Client: A phenylalanine near the N-terminus of my target, a 2'-5' RNA ligase from Bacillales, sits at the heart of the site. How does my minibinder meet it?

The target is: MEIKFWPVGKEAKGGVTLERAIHIFPELEQVDLIQSVRKKYDPLYTCISPHITLVYPFESDITNTDLHHHVKQAVTGFQPFLIRLEEITASNDHYLFLNVKQGNDQIIALHDKLYTGPLVTYRSYMHTYLPHLTVGRLKHEHDVEEALKDTRSFNHRFETRVSQVIVERIDHNGLSIIDFAVSFP

The starting binder is: SMVKFLVQILVEDERGRYYLAEFIVTVPDDPNAYASLDRKVEDTIAYLRRQGFKVDEDSRTVRR

Co-folded model of the target and the binder:
Amino acid sequence: MEIKFWPVGKEAKGGVTLERAIHIFPELEQVDLIQSVRKKYDPLYTCISPHITLVYPFESDITNTDLHHHVKQAVTGFQPFLIRLEEITASNDHYLFLNVKQGNDQIIALHDKLYTGPLVTYRSYMHTYLPHLTVGRLKHEHDVEEALKDTRSFNHRFETRVSQVIVERIDHNGLSIIDFAVSFP
Amino acid sequence: SMVKFLVQILVEDERGRYYLAEFIVTVPDDPNAYASLDRKVEDTIAYLRRQGFKVDEDSRTVRR
Repeated sequence: MEIKFWPVGKEAKGGVTLERAIHIFPELEQVDLIQSVRKKYDPLYTCISPHITLVYPFESDITNTDLHHHVKQAVTGFQPFLIRLEEITASNDHYLFLNVKQGNDQIIALHDKLYTGPLVTYRSYMHTYLPHLTVGRLKHEHDVEEALKDTRSFNHRFETRVSQVIVERIDHNGLSIIDFAVSFP
Repeated sequence: SMVKFLVQILVEDERGRYYLAEFIVTVPDDPNAYASLDRKVEDTIAYLRRQGFKVDEDSRTVRR
């Protein structure tokens, strides 16, 4: 059986394009606890710091000036807000998540506001957005079961205030490079 | 005789990139055709998950 894969929201143009995404990078005192799990189970451990994705990777020729203006408009009306992260669970696609237990509504609102205007064409209409911090991606069910056993004593609770969103550029090796940050008013 | 269905389903790779996965399912044209289609689509979803894709099952569309 042949399966064809068509990129969603990507267009080849004659101009210069960049691959970008928009995230929250939570500032956490005990982040090394999260990193120790990610080092074992997350193939992106060396490419990007712990994060909550707001806008998934997209390729465009949108200038930094235009994108910055859009993001600044999108965060208008937000104030810094608390988030709480705790509990490692598995998802259906062999992901391990550190769950968002507080601040979900604000994160969802940010996601929705960002996927307007110049970014609306990159929005996936496929599924419900659920805020999360990925700590692992595994290939097989038994690997997930082993990772859950290994992390069942992980009962740490992480709280921080979110005061900004961060636009990254993703290089051709998959490395995250910070383009700019936009603070809430 | 046989009937062909064009199936499309959205998938996400490990970097969060979205693709529309498209494939043709061919089944006997009899009263069980849609049950046979569903079974083959579920097998394809399982294959895609084994290849590392996150599959959005609710995005599935089927054309005859």

Consultant: All structures and outcomes here are computed predictions, so real binding may differ. That residue, target Phe5, is surrounded by binder Val11, Tyr19, Ala21, Leu48 and Phe53. Alongside, the binder's second strand pairs with the target: residues 18, 20 and 22 form backbone hydrogen bonds with target Val8, Trp6 and Lys4. This design is our first reference.

Client: What happens on changing leucine 48 to phenylalanine, in the binder's helix?

Consultant: That swap is predicted to be very harmful. Leu48 nestles against target Ile3 and Phe5, whereas the mutant cannot be placed reliably on the target. The rigid ring probably needs more room than this cluster offers.

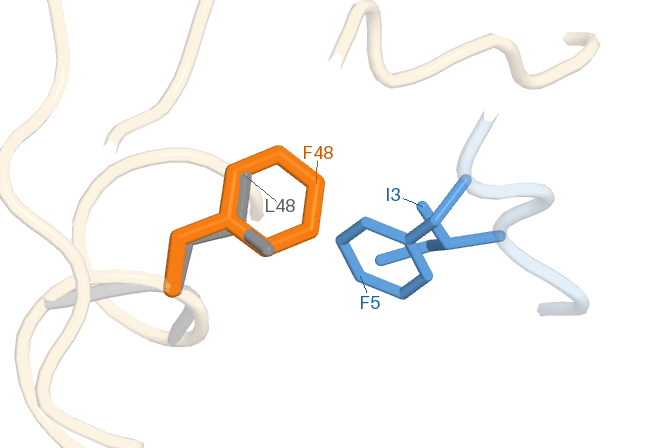
Leucine 48 to phenylalanine, overlaid on the earlier pose, with the old side chain gray, the new one orange and target Ile3 and Phe5 blue. Throughout, dashed lines are the polar contacts of just the one model drawn; a bond that most other predictions lack is treated as absent in the text.

Client: And aspartate 13 to asparagine, in the first strand?

Consultant: The predicted effect is positive, and this becomes the reference. Asp13 only grazes target Tyr95 and Arg137, while Asn13 hydrogen-bonds to the backbone of target His172, perhaps because an amide can donate a hydrogen bond and a carboxylate cannot. The binder shifts: its Tyr19 and Phe53 reach target His172, and contacts with target Ser124 and Met126 are lost.

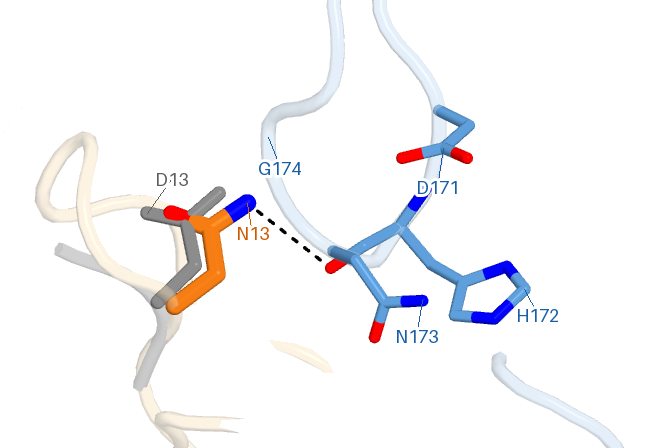
Aspartate 13 to asparagine, overlaid on the new pose, beside target Asp171 through Gly174.

Client: What about tyrosine 18 to lysine, on the pairing strand?

Consultant: It is predicted to be harmful. The backbone bond to target Val8 survives, but the ring's packing against that valine goes, which may explain the loss.

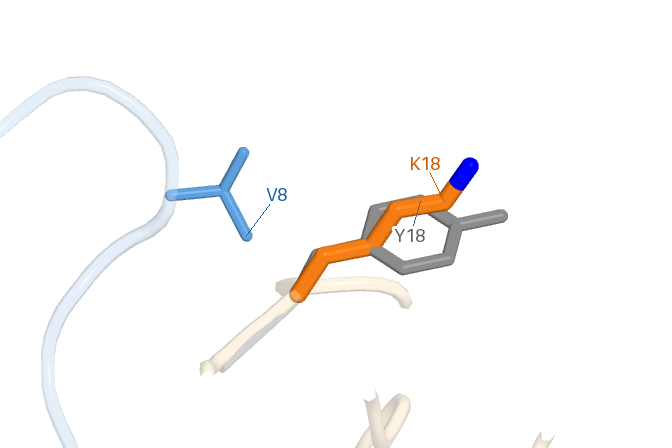
Tyrosine 18 to lysine beside target Val8.

Client: Suppose we change tyrosine 18 to isoleucine and glutamate 22 to aspartate?

Consultant: The pair has a negative predicted effect. Ile18 still lies against target Val8, and Asp22 keeps the bonds to target Lys4 and Trp6. Elsewhere, binder Arg17 loses its salt bridge to target Glu19, a possible cause that cannot be assigned to either swap.

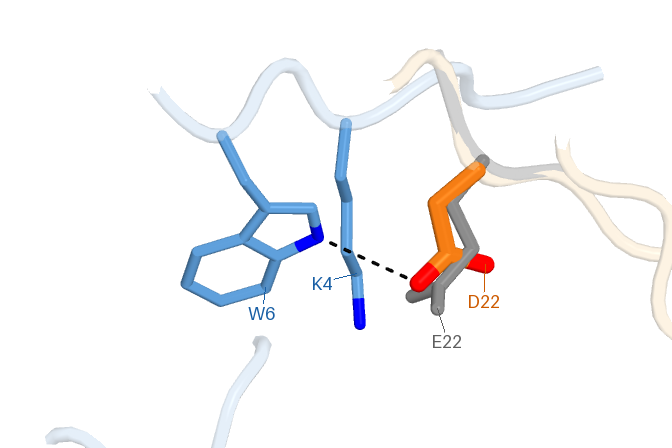
Glutamate 22 to aspartate, overlaid on the new pose, with target Lys4 and Trp6.

Client: How about leucine 10 to glutamate, glutamate 14 to lysine and glutamate 22 to histidine?

Consultant: Together they are predicted to be helpful, and all enter the reference. In the binder's loop, Glu14 hardly reaches the target, but Lys14 hydrogen-bonds to target Thr46 and rests on Cys47. Glu10 keeps the contact with target Val8, while His22 stays against target Trp6 without hydrogen-bonding to it. The loop contacts could account for the gain, though the swaps are not separated.

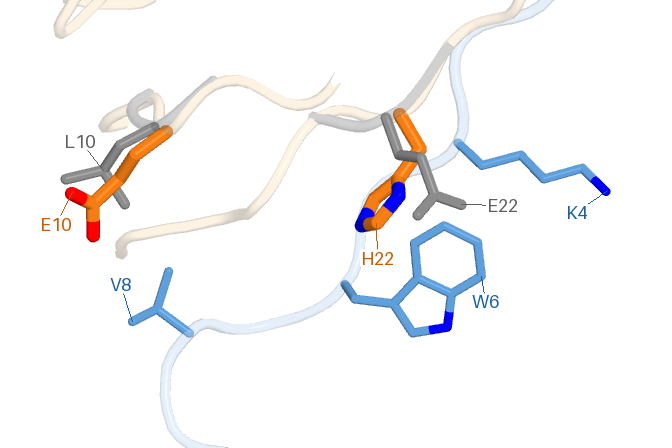
Glutamate 22 to histidine and leucine 10 to glutamate, with target Lys4, Trp6 and Val8.

Client: Then lysine 14 to arginine, with histidine 22 to glutamate?

Consultant: This mutant is predicted to be harmless but no real advance, so the reference stands. Arg14 trades the bond to target Thr46 for contacts with Asn173 and Leu175, and Glu22 regains its hydrogen bond to target Trp6. Gains and losses may cancel.

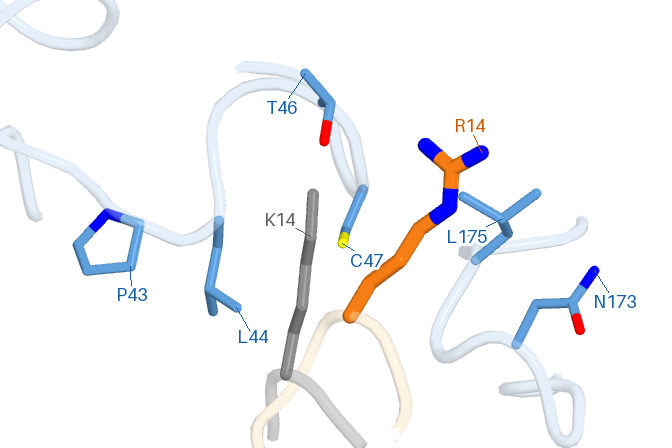
Lysine 14 to arginine among target Thr46, Cys47, Asn173 and Leu175.

Client: What of arginine 17 to alanine plus phenylalanine 53 to leucine?

Consultant: The predicted effect is negative. Ala17 cannot form the salt bridge to target Glu19, and the smaller Leu53 keeps target Phe5 but loses His172 and Asn173. Either loss could matter.

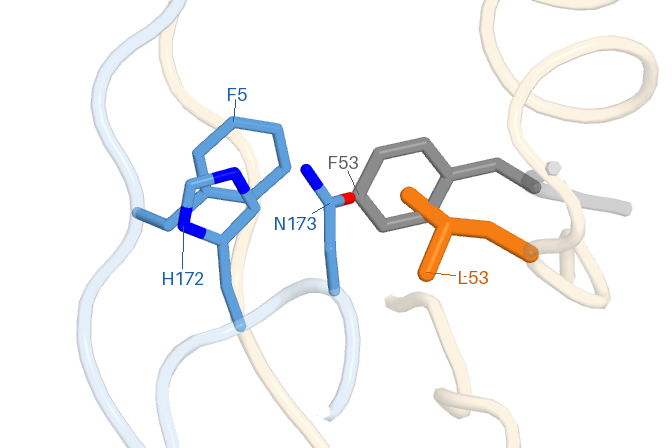
Phenylalanine 53 to leucine with target Phe5, His172 and Asn173.

Client: And lysine 14 to threonine with leucine 20 to tyrosine?

Consultant: That combination is predicted to be very harmful. Thr14 gives up target Thr46 and Cys47 for a hydrogen bond to the Asn173 backbone. Tyr20 maintains the strand pairing and adds packing against target Val8. These contacts do not explain so large a drop.

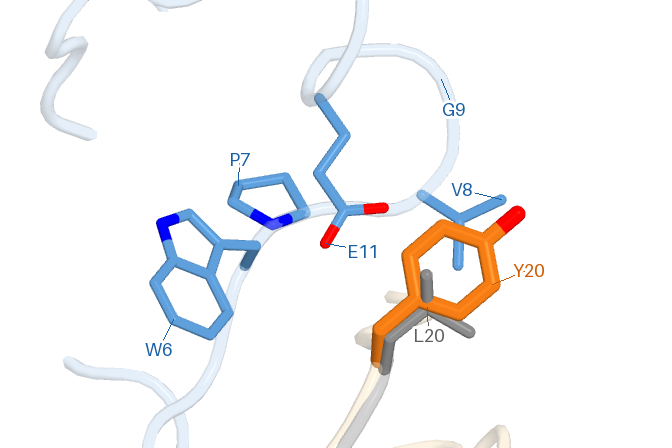
Leucine 20 to tyrosine near target Trp6, Pro7 and Val8.

Client: What if tyrosine 18 to lysine comes with histidine 22 to glutamate?

Consultant: Here the predicted effect is positive, giving a new reference. Glu22 recovers the hydrogen bond to target Trp6, whose ring NH suits a carboxylate, and Lys18 now does lie against target Val8. This design differs from the earlier Lys18 mutant only at positions 10 and 14, so the lysine's value may depend on its surroundings.

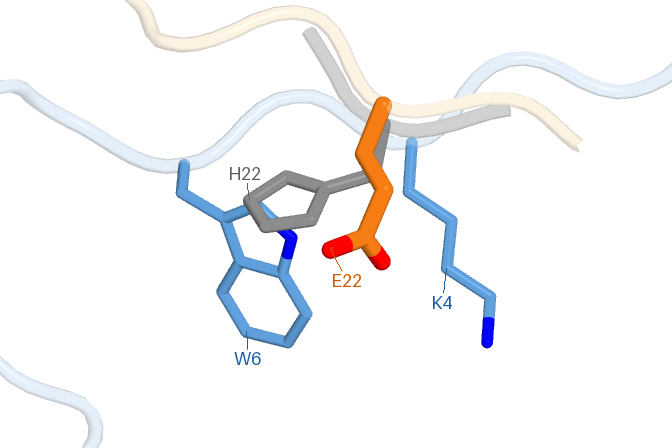
Histidine 22 to glutamate beside target Lys4 and Trp6.

Client: Next, asparagine 13 to aspartate, lysine 14 to arginine and threonine 44 to valine?

Consultant: The predicted effect is strongly negative. Asp13 loses the bond to target His172, Arg14 loses the one to target Thr46, and a salt bridge between binder Arg17 and target Glu59 disappears. On the helix, Val44 touches target Met1 as threonine does. The missing polar contacts are the likelier cause.

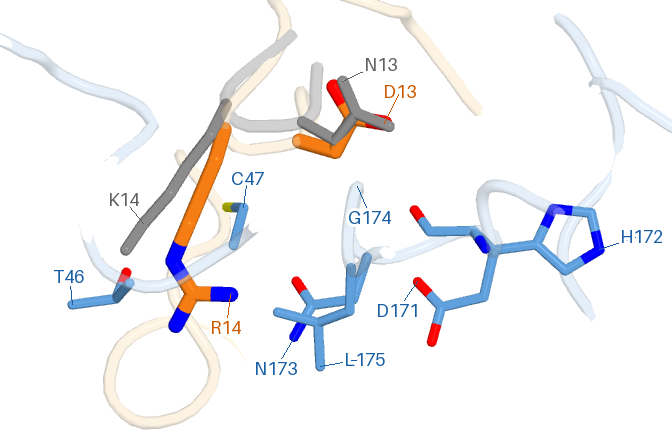
Lysine 14 to arginine and asparagine 13 to aspartate, near target Thr46, Cys47, His172 and Asn173.

Client: How does lysine 40 to arginine fare, also on the helix?

Consultant: It is predicted to be neutral, and is not kept. Lys40 has no lasting contact and Arg40 merely brushes target Met1, so the position seems peripheral.

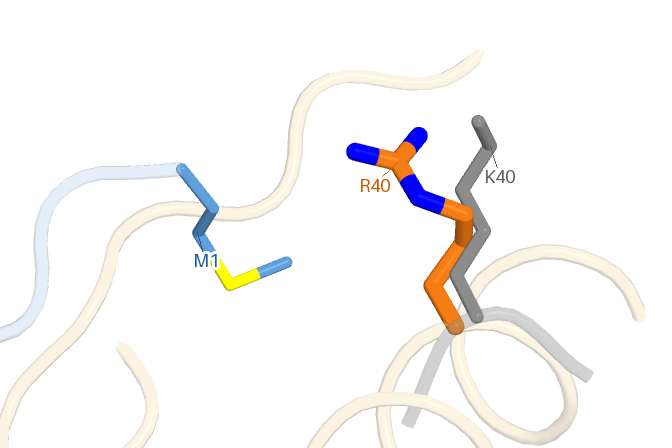
Lysine 40 to arginine near target Met1.

Client: And glutamate 10 to leucine with lysine 14 to isoleucine?

Consultant: These are predicted to be helpful, and the reference takes both. Ile14 leaves target Thr46 and Cys47 to settle against Leu44, while Leu10 only skims target Val8. A nonpolar contact may be worth more here than lysine's hydrogen bond, although both swaps could contribute.

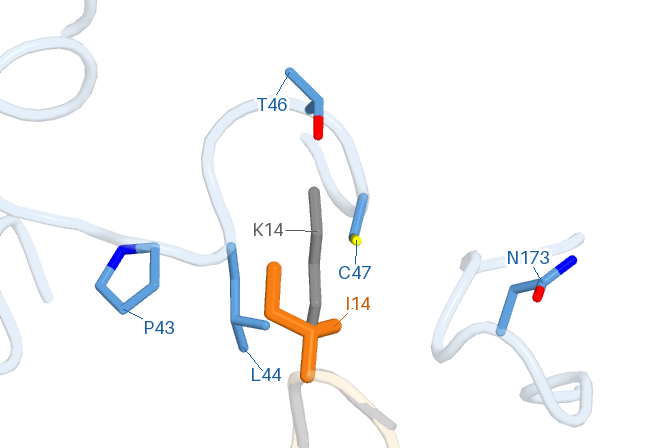
Lysine 14 to isoleucine near target Leu44, Thr46 and Cys47.

Client: What follows from asparagine 13 to aspartate with lysine 18 to tyrosine?

Consultant: A strongly negative effect is predicted. Tyr18 keeps the same contacts with target Val8, but binder Asp13 loses the hydrogen bond to target His172, and binder Tyr19 parts from that histidine too. A new salt bridge from binder Arg15 to target Glu168 apparently cannot compensate.

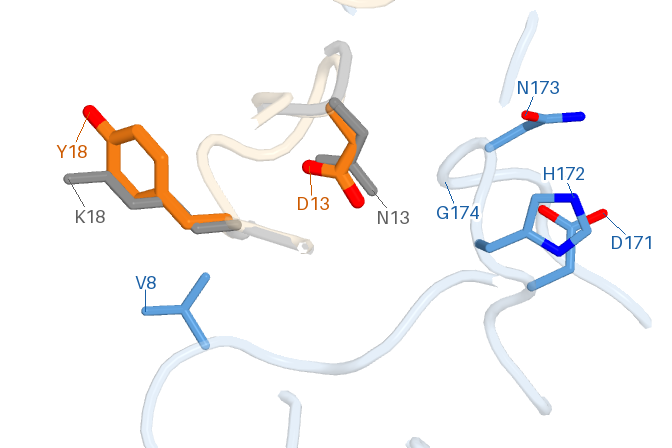
Lysine 18 to tyrosine and asparagine 13 to aspartate, with target Val8 and Asp171 through Gly174.

Client: And those same two swaps plus isoleucine 14 to arginine?

Consultant: This too is predicted to be very harmful. The bond to target His172 is again missing, and Arg14 touches target Cys47 instead of Leu44. Every mutant restoring Asp13 suffers, consistent with the earlier single swap there.

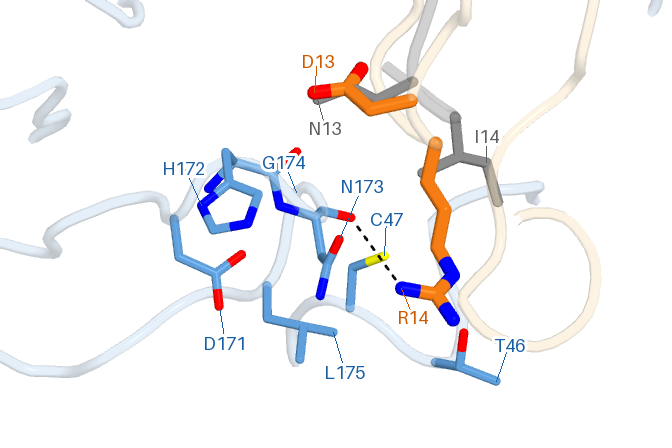
Isoleucine 14 to arginine and asparagine 13 to aspartate, near target Cys47, His172 and Asn173.

Client: What about arginine 15 to asparagine with lysine 18 to tyrosine?

Consultant: The predicted effect is sharply negative. Arg15 stretches from the binder's loop across target Leu44 and Ile170 and hydrogen-bonds to the Gly174 backbone; the shorter Asn15 finds no stable partner. The pose moves, and binder Asn13 and Ile14 lose their contacts, although Tyr18 gains target Lys10. Arg15 probably anchors the loop, but it is not changed alone.

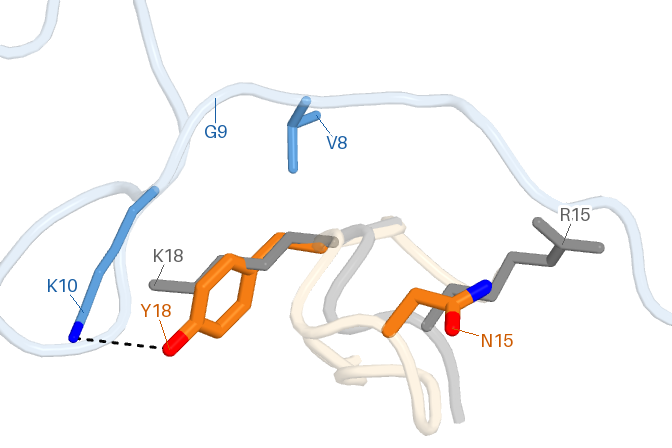
Lysine 18 to tyrosine and arginine 15 to asparagine, overlaid on the new pose, with target Val8, Gly9 and Lys10.

Client: Which design comes out best?

Consultant: The current reference: SMVKFLVQILVENIRGRKYLAEFIVTVPDDPNAYASLDRKVEDTIAYLRRQGFKVDEDSRTVRR

It is predicted to be far better than the start, with a confidently modelled interface. Its net swaps are aspartate 13 to asparagine, glutamate 14 to isoleucine and tyrosine 18 to lysine. Only position 14 separates it from the first Lys18 mutant, which supports isoleucine over glutamate there.

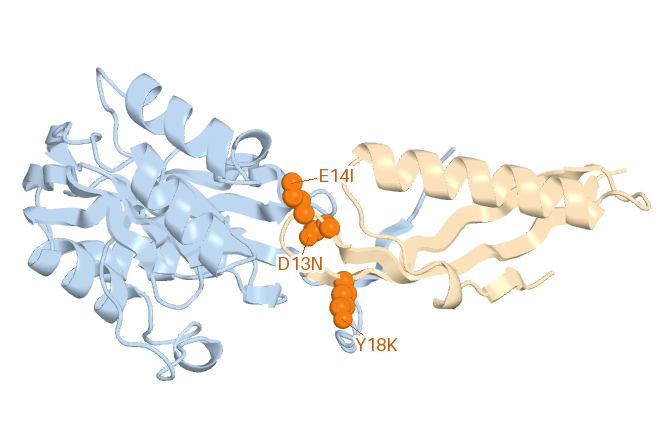
The final complex, with the target pale blue, the binder pale orange and side chains that differ from the start as orange spheres.

Client: So what does this target want from a binder?

Consultant: The predictions favor a strand paired through binder positions 18, 20 and 22, with nonpolar and aromatic side chains, including Tyr19, Leu48 and Phe53, around target Phe5. At the binder's loop, they favor an amide at 13 for the target's His172 backbone, isoleucine at 14 for its Leu44, and a long arginine at 15 reaching its Gly174. Binder Arg17 complements target Glu19, and binder Glu22 suits target Trp6. They argue against phenylalanine at 48 and aspartate at 13 and, less certainly because those swaps come in combinations, against tyrosine at 20 or smaller side chains at 15, 17 and 53.